Scientist: Which surface does this minibinder cover on the target, a Desulfovibrio protein of the LprI lysozyme inhibitor family?

The target sequence is MNPPTGSQSTAPDADQDDFSPAQADSLFSPAYQACMDRAAGVTTDMQDCIAAELERLEKVIALKQVALAPVLGEERAKSLHEAVVAWESLRKNGSSAMYDPDGGTLSPLIASMWYLEQTARMAQWLNNLGENAE

The starting binder is QSIEEYAKIILSRLKRLIDVVDEEEMEEAIRIAKDAMRREADDDDDDIYEDFLDELEEIWEEYKRRRRQ

In silico complex, binder last:
Amino acid sequence: MNPPTGSQSTAPDADQDDFSPAQADSLFSPAYQACMDRAAGVTTDMQDCIAAELERLEKVIALKQVALAPVLGEERAKSLHEAVVAWESLRKNGSSAMYDPDGGTLSPLIASMWYLEQTARMAQWLNNLGENAE
Amino acid sequence: QSIEEYAKIILSRLKRLIDVVDEEEMEEAIRIAKDAMRREADDDDDDIYEDFLDELEEIWEEYKRRRRQ
């Protein structure tokens, strides 16, 4: 790594570090990450962390949809509306597909984490859409 | 395509905020919605804009009613 001259270390490949794994890991708030660390694998505590982060992200998504209307204008706002409606169905049904009724207590957790990840990615997309439209 | 459809989309998104946002956020969202409609409405759309403002007031009254509860 390095260096303030690029802030690189000698171990990791720079091209790899420029790319998605770190960005995917930052989809969630520091509060969520701390909450999950404190949960220490306890499923009910992890579900509480997921619920709190979902509340935060759904508020971001809801507010951003209103904020984007004037930025996008009439035709693009309609396209966004239809995309969000389809996405809501995808998130719900995809989470249901992730749930294995025979999978014990981990199965609901896996479905909830997938649901949360989809929610975080939507929030990220809407934030990026607003920046590019400006 | 029509400004009526645009208004309906904006109003439907505002209604989804009622249970989600605090009062300051709701007031800001309503302001943004008014500005969005003002940008698209022309002189021939005054009645549509007035109807939109009436529906906004109903949404605001519903927000306040749910918060009293």

Colleague: It covers a mostly helical stretch from K59 to E88. The binder's first helix runs along it, while its second meets the target's K59, L63, V66 and P70. All structures and binding outcomes here are computed, not measured. Each candidate is compared with the parent, the best design so far.

Scientist: The binder's I3 only grazes the target's E74. If I drop I3->F from the panel, do I miss a better binder?

Colleague: No, predicted binding declines. F3 makes a backbone hydrogen bond to E74, so the contacts don't explain the loss.

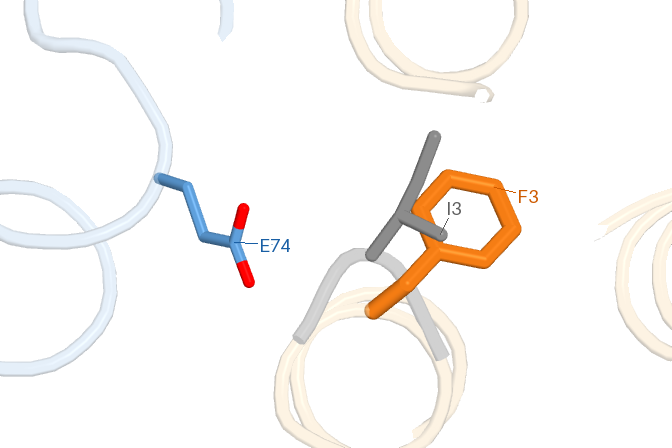
I3->F beside the target's E74, with the old side chain gray, the new one orange and target residues blue. Dashes in these pictures mark polar contacts in a single prediction; the text follows the consensus of the predictions, so the two can differ.

Scientist: Take I9->N, V21->F and I32->W together. The binder's I9 rests on the target's K78 and H81, V21 on K59 and L63, and I32 on V66 and P70. Stronger or weaker?

Colleague: Much weaker, as modelled, with no reliable placement of the binder. Making one nonpolar contact polar and enlarging the others could spoil the fit, but no single substitution can be blamed.

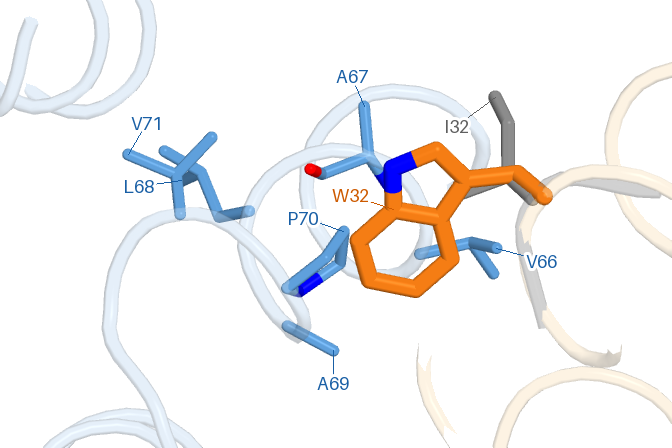
I32->W, overlaid on the parent's pose, near the target's V66, A67 and P70.

Scientist: The binder's Y6 hydrogen-bonds to the target's A69 backbone and lies against G73, E74 and A77, while V20 meets K59. What do Y6->W and V20->Y do to engagement?

Colleague: Probably weaken it greatly, and the binding position becomes uncertain. Tryptophan lacks tyrosine's hydroxyl, and either larger ring might crowd the interface.

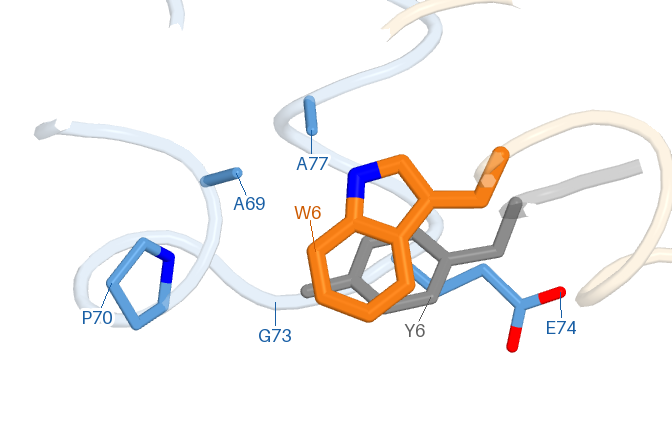
Y6->W among the target's A69, G73, E74 and A77.

Scientist: E27, in the binder's second helix, has no lasting target contact. Does E27->K push affinity up or down?

Colleague: Neither, the predictions suggest. K27 also stays clear of the target, which is presumably why reversing the charge matters so little.

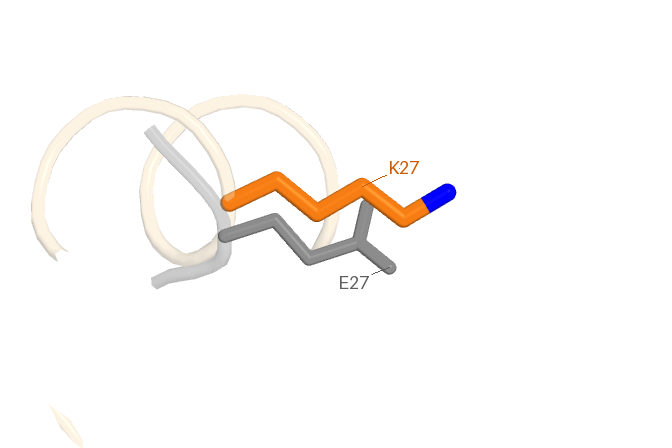
E27->K, with no target residue close enough to draw.

Scientist: Evaluate E25->D, R39->I and E40->Q. The binder's E25 forms a salt bridge with the target's K59 and touches L63, R39 hydrogen-bonds to the P70 backbone, and E40 sits near the like-charged E74.

Colleague: Predicted affinity decreases. D25 keeps its contacts, but I39 only brushes P70, and Q40 skims G73 and E74. Losing the hydrogen bond may outweigh any relief from repulsion, though the effects can't be separated.

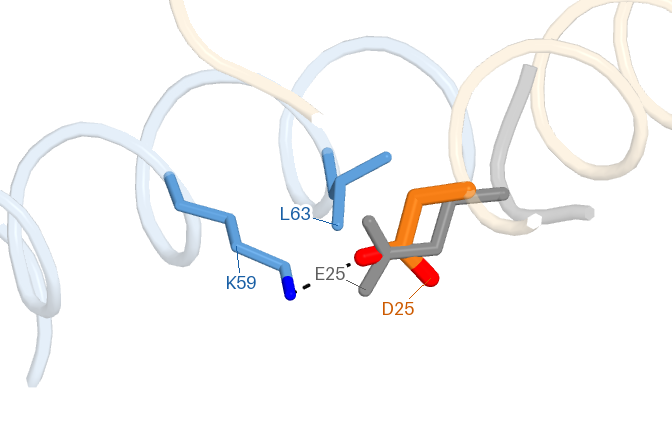
E25->D beside the target's K59 and L63.

Scientist: S2, at the binder's N-terminus, lightly touches the target's E74. Would skipping S2->W cost me a better binder?

Colleague: No, computed binding falls sharply, and no convincing complex emerges. Tryptophan may be too bulky here, though serine's faint contact offers little explanation.

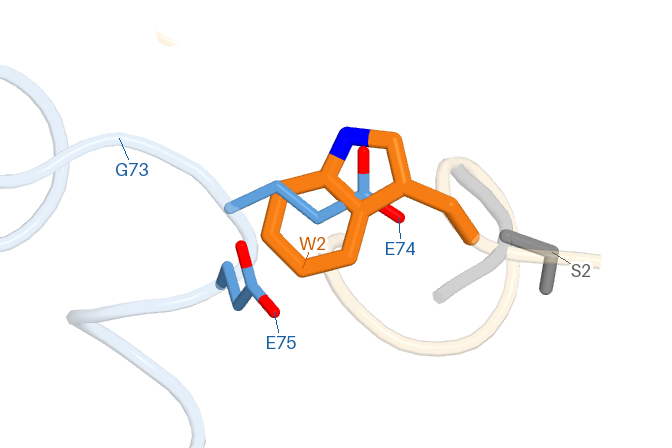
S2->W, overlaid on the parent's pose, near the target's G73, E74 and E75.

Scientist: Back to the binder's E25, which pairs with the target's K59 and leans on L63. Is E25->T stronger or weaker?

Colleague: Far weaker in the prediction, without a dependable pose. Threonine is short and uncharged, so the likely cost is the salt bridge to K59.

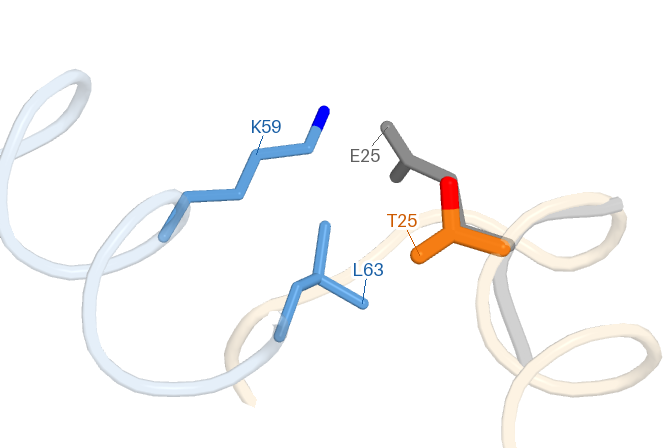
E25->T, overlaid on the parent's pose, near the target's K59 and L63.

Scientist: Predict the consequence of Q1->W, S2->K and R13->H. The binder's Q1 is free of the target, S2 grazes E74, and R13 lies on Q65, hydrogen-bonding to it and H81.

Colleague: Probably weaker engagement. W1 remains free and K2 still just grazes E74. H13 touches Q65 and H81 without the hydrogen bonds, and the binder's E25 leaves L63. Those losses may contribute, but no substitution is isolated.

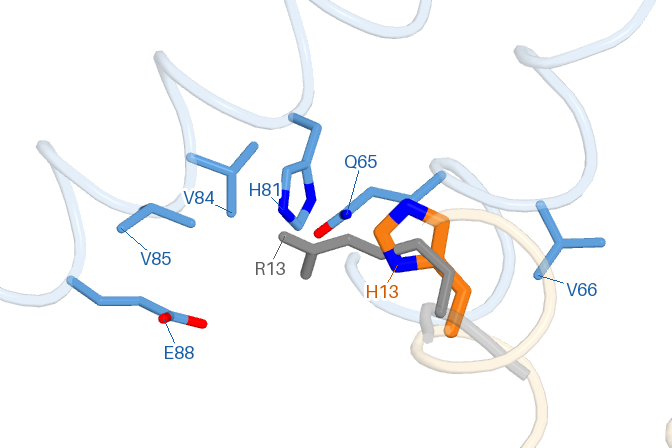
R13->H near the target's Q65, V66 and H81.

Scientist: The binder's E5 lies against the target's K78 in a salt bridge, and V20 rests on K59. Which way do E5->Q and V20->N move affinity?

Colleague: Down, by the predictions. Q5 still touches K78 but loses the charge pairing, and N20 scarcely reaches K59. Either could account for it.

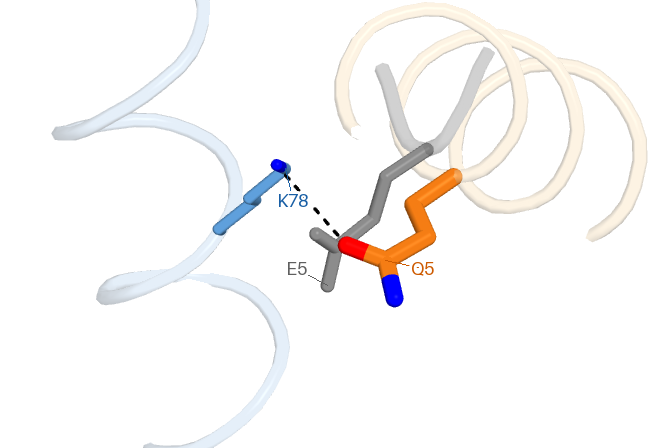
E5->Q beside the target's K78.

Scientist: Assess R16->H with I32->V. The binder's R16 forms a salt bridge with the target's E88, and I32 covers V66 and P70.

Colleague: Modelled affinity decreases. V32 keeps the same partners, but H16 loses touch with the target, and the binder's R13 loses its hydrogen bond to H81. Histidine, shorter and mostly neutral, is probably a poor partner for E88, though the smaller valine may also contribute.

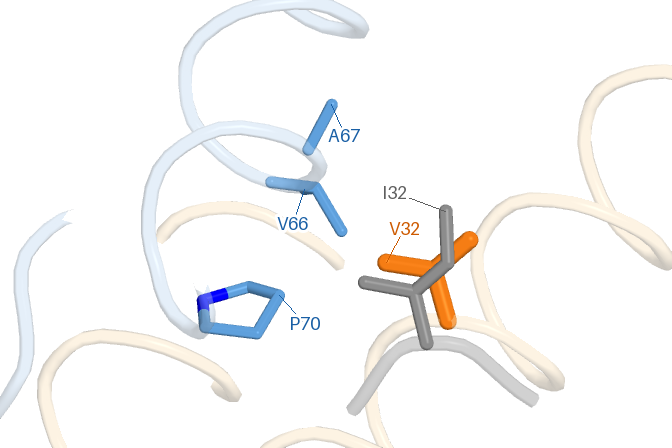
I32->V near the target's V66, A67 and P70.

Scientist: V20->D replaces the binder's valine resting on the target's K59. Would leaving it out mean missing a better binder?

Colleague: No, expected binding declines and the pose becomes doubtful. An acid beside a lysine sounds attractive, but this position may need to meet the lysine's hydrocarbon stem.

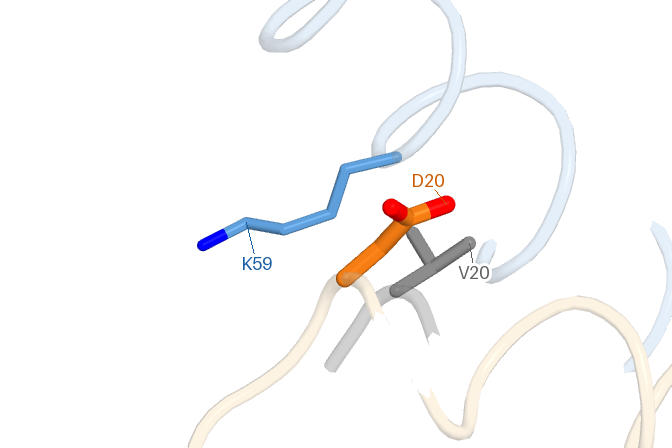
V20->D beside the target's K59.

Scientist: Now R13->L, E40->R and D43->P. The binder's R13 hydrogen-bonds to the target's Q65 and H81, E40 is near E74, and D43 sits in a loop without steady target contact. Stronger or weaker?

Colleague: Stronger, as predicted, so this candidate becomes the parent. L13 trades the hydrogen bonds for packing against Q65 and V66, R40 forms a salt bridge with E74, and P43 stays off the target. Nonpolar contact and relieved repulsion are both plausible reasons, and proline might stiffen the loop, but the credit can't be divided.

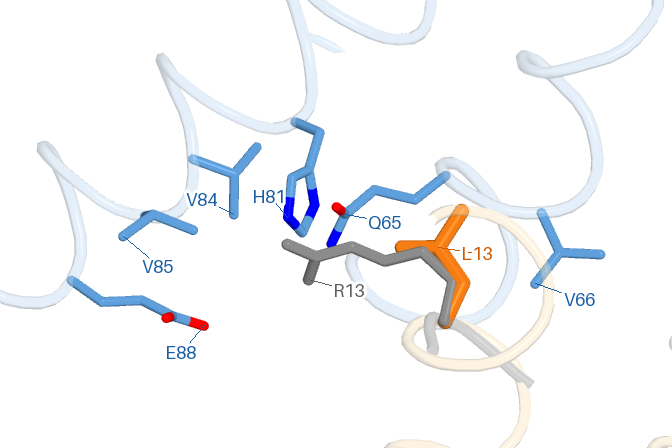
R13->L near the target's Q65, V66 and H81.

Scientist: In this parent, the binder's V20 still meets the target's K59. What follows from V20->I?

Colleague: Probably stronger engagement, and it is carried forward. I20 lies against K59, and the binder's R40 now also presses on E74. A slightly larger aliphatic group likely covers the lysine's stem better, consistent with the poorer candidates carrying aspartate, asparagine or tyrosine here.

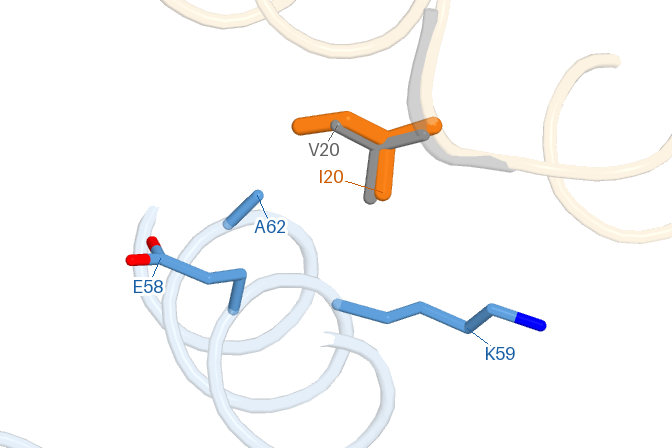
V20->I near the target's E58, K59 and A62.

Scientist: The binder's I3 and I10 now only brush the target's E74 and A69, respectively. Do I3->V and I10->V send affinity up or down?

Colleague: Far down, in the models. Both valines keep those faint contacts, so the interface doesn't explain it. Valine's lower helix propensity might unsettle the first helix.

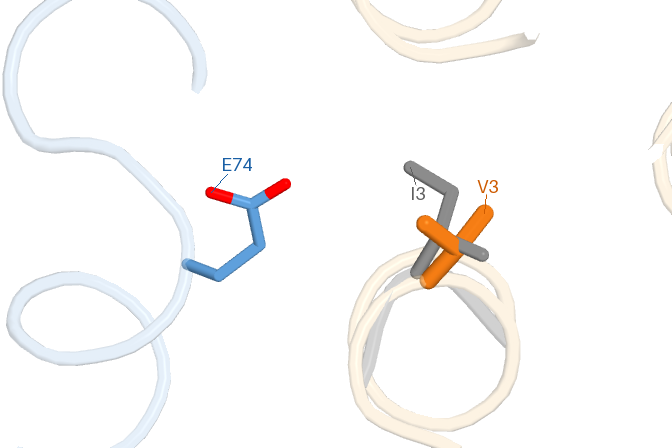
I3->V beside the target's E74.

Scientist: Evaluate S2->H with R40->H. The binder's S2 grazes the target's E74, while R40 lies against it in a salt bridge.

Colleague: Predicted affinity increases, making this the parent. H2 still only grazes E74. H40 gives up the salt bridge, hydrogen-bonds to the P70 backbone and rests on G73. The binder's I3 settles against E74 and R39 against P70, while E25 leaves L63. A closer fit around the target's turn may explain the gain, though neither histidine is tested alone.

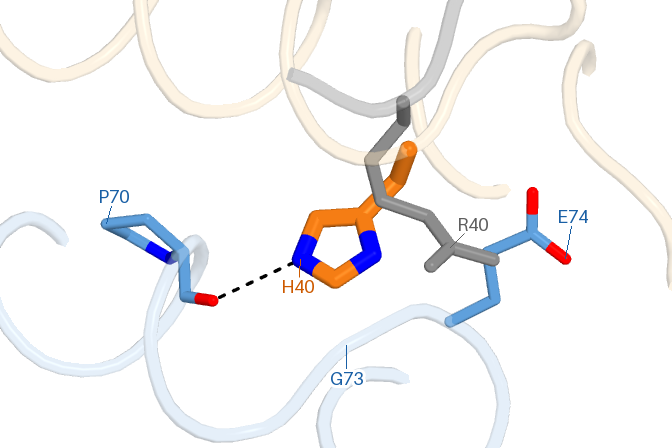
R40->H near the target's P70, G73 and E74.

Scientist: The binder's L17 sits on the target's A62 and L63, and E25 lies along K59 in a salt bridge. Do I miss an improvement by dropping L17->M with E25->D?

Colleague: No, computed binding declines steeply. M17 adds V66 to its contacts, but D25 touches L63 and loses K59. The binder's H40 gains E74, while I3, Y6 and R39 slip from E74, G73 and P70, respectively. Aspartate held the salt bridge in an earlier candidate, so its shorter reach is at most part of the reason.

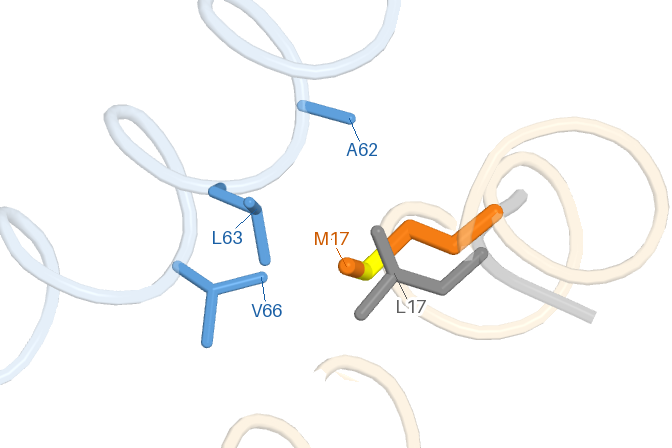
L17->M near the target's A62, L63 and V66.

Scientist: The binder's I10 is only just in touch with the target's A69. Stronger or weaker for I10->L?

Colleague: Weaker, as modelled. L10 makes the same faint contact. The binder's Y6 gains packing on A69 and E25 on L63, but I3, Y6 and R39 again slip from E74, G73 and P70. Isoleucine's shape may help position its neighbors, which would also fit the valine candidate.

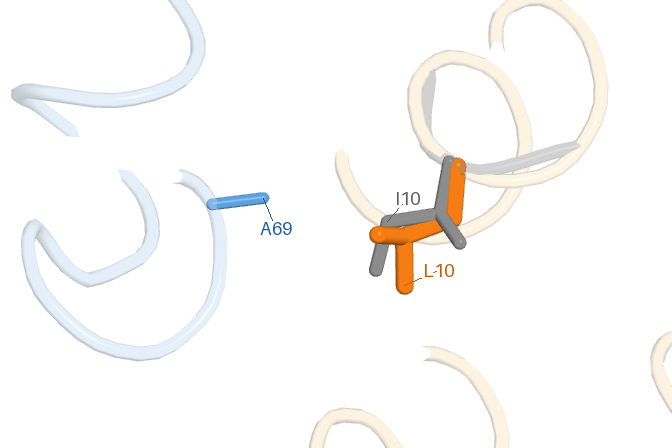
I10->L beside the target's A69.

Scientist: The binder's I9 lies across the target's K78 and H81. Predict the effect of I9->E.

Colleague: Probably weaker engagement. E9 just skims A77 and K78, and the binder's E5 loses its packing on K78, although L14 gains V66. Nonpolar coverage seems more useful here than charge, in keeping with the asparagine candidate.

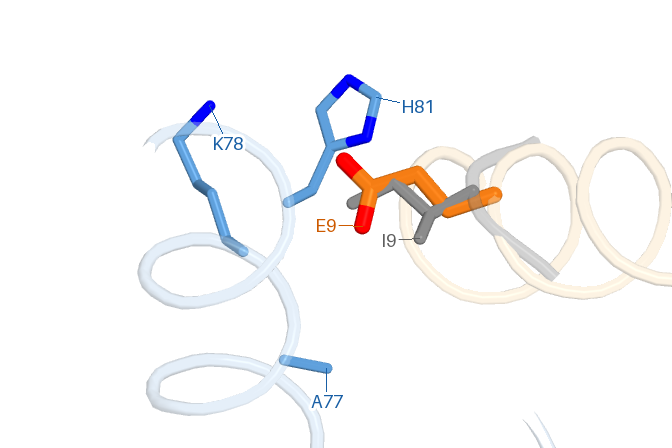
I9->E near the target's A77, K78 and H81.

Scientist: In this parent, the binder's I3 rests against the target's E74. Does I3->F now raise or lower affinity?

Colleague: Neither, the predictions suggest, so the parent stays. F3 also rests on E74, and the binder's R39 regains its hydrogen bond to the P70 backbone. This substitution lowered predicted binding in the starting design, so its effect apparently depends on the surrounding residues.

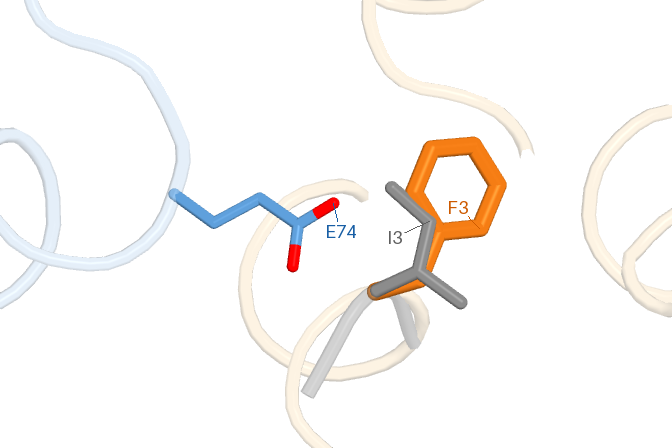
I3->F beside the target's E74 in the later parent.

Scientist: Which design comes out best overall?

Colleague: The one carrying S2->H, R13->L, V20->I, E40->H and D43->P. It has a confidently modelled interface and far better predicted binding than the start.

Its sequence is QHIEEYAKIILSLLKRLIDIVDEEEMEEAIRIAKDAMRRHADPDDDDIYEDFLDELEEIWEEYKRRRRQ

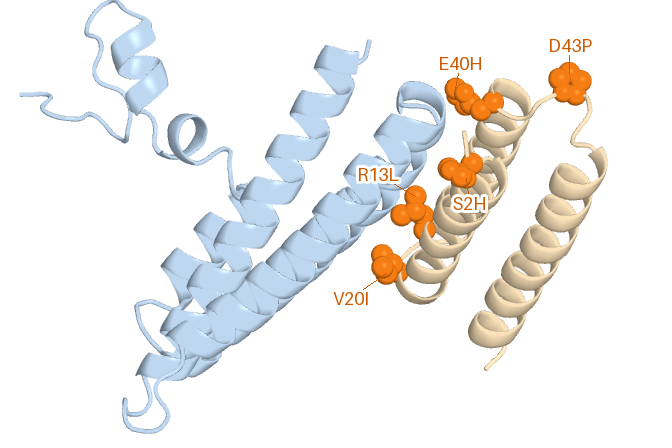
The final complex, with the target pale blue, the binder pale orange and side chains that differ from the start as orange spheres.

Scientist: So what does this target want from a binder?

Colleague: The predictions favor aliphatic side chains along the target's helices: the binder's I9 on K78 and H81, L13 on Q65 and V66, L17 on A62 and L63, I20 and V21 on K59, and I32 and A36 toward P70. Around them, the binder's E5, R16 and E25 pair with the opposite charges of K78, E88 and K59. At the target's turn, the binder's Y6 and H40 hydrogen-bond to the A69 and P70 backbone, with I3 on E74 and R39 on P70. Many of these preferences rest on combined substitutions.

The single substitutions give the clearest advice. The predictions favor isoleucine at binder positions 10 and 20, and disfavor acids at 9 or 20, tryptophan at 2, and threonine in place of the glutamate at 25.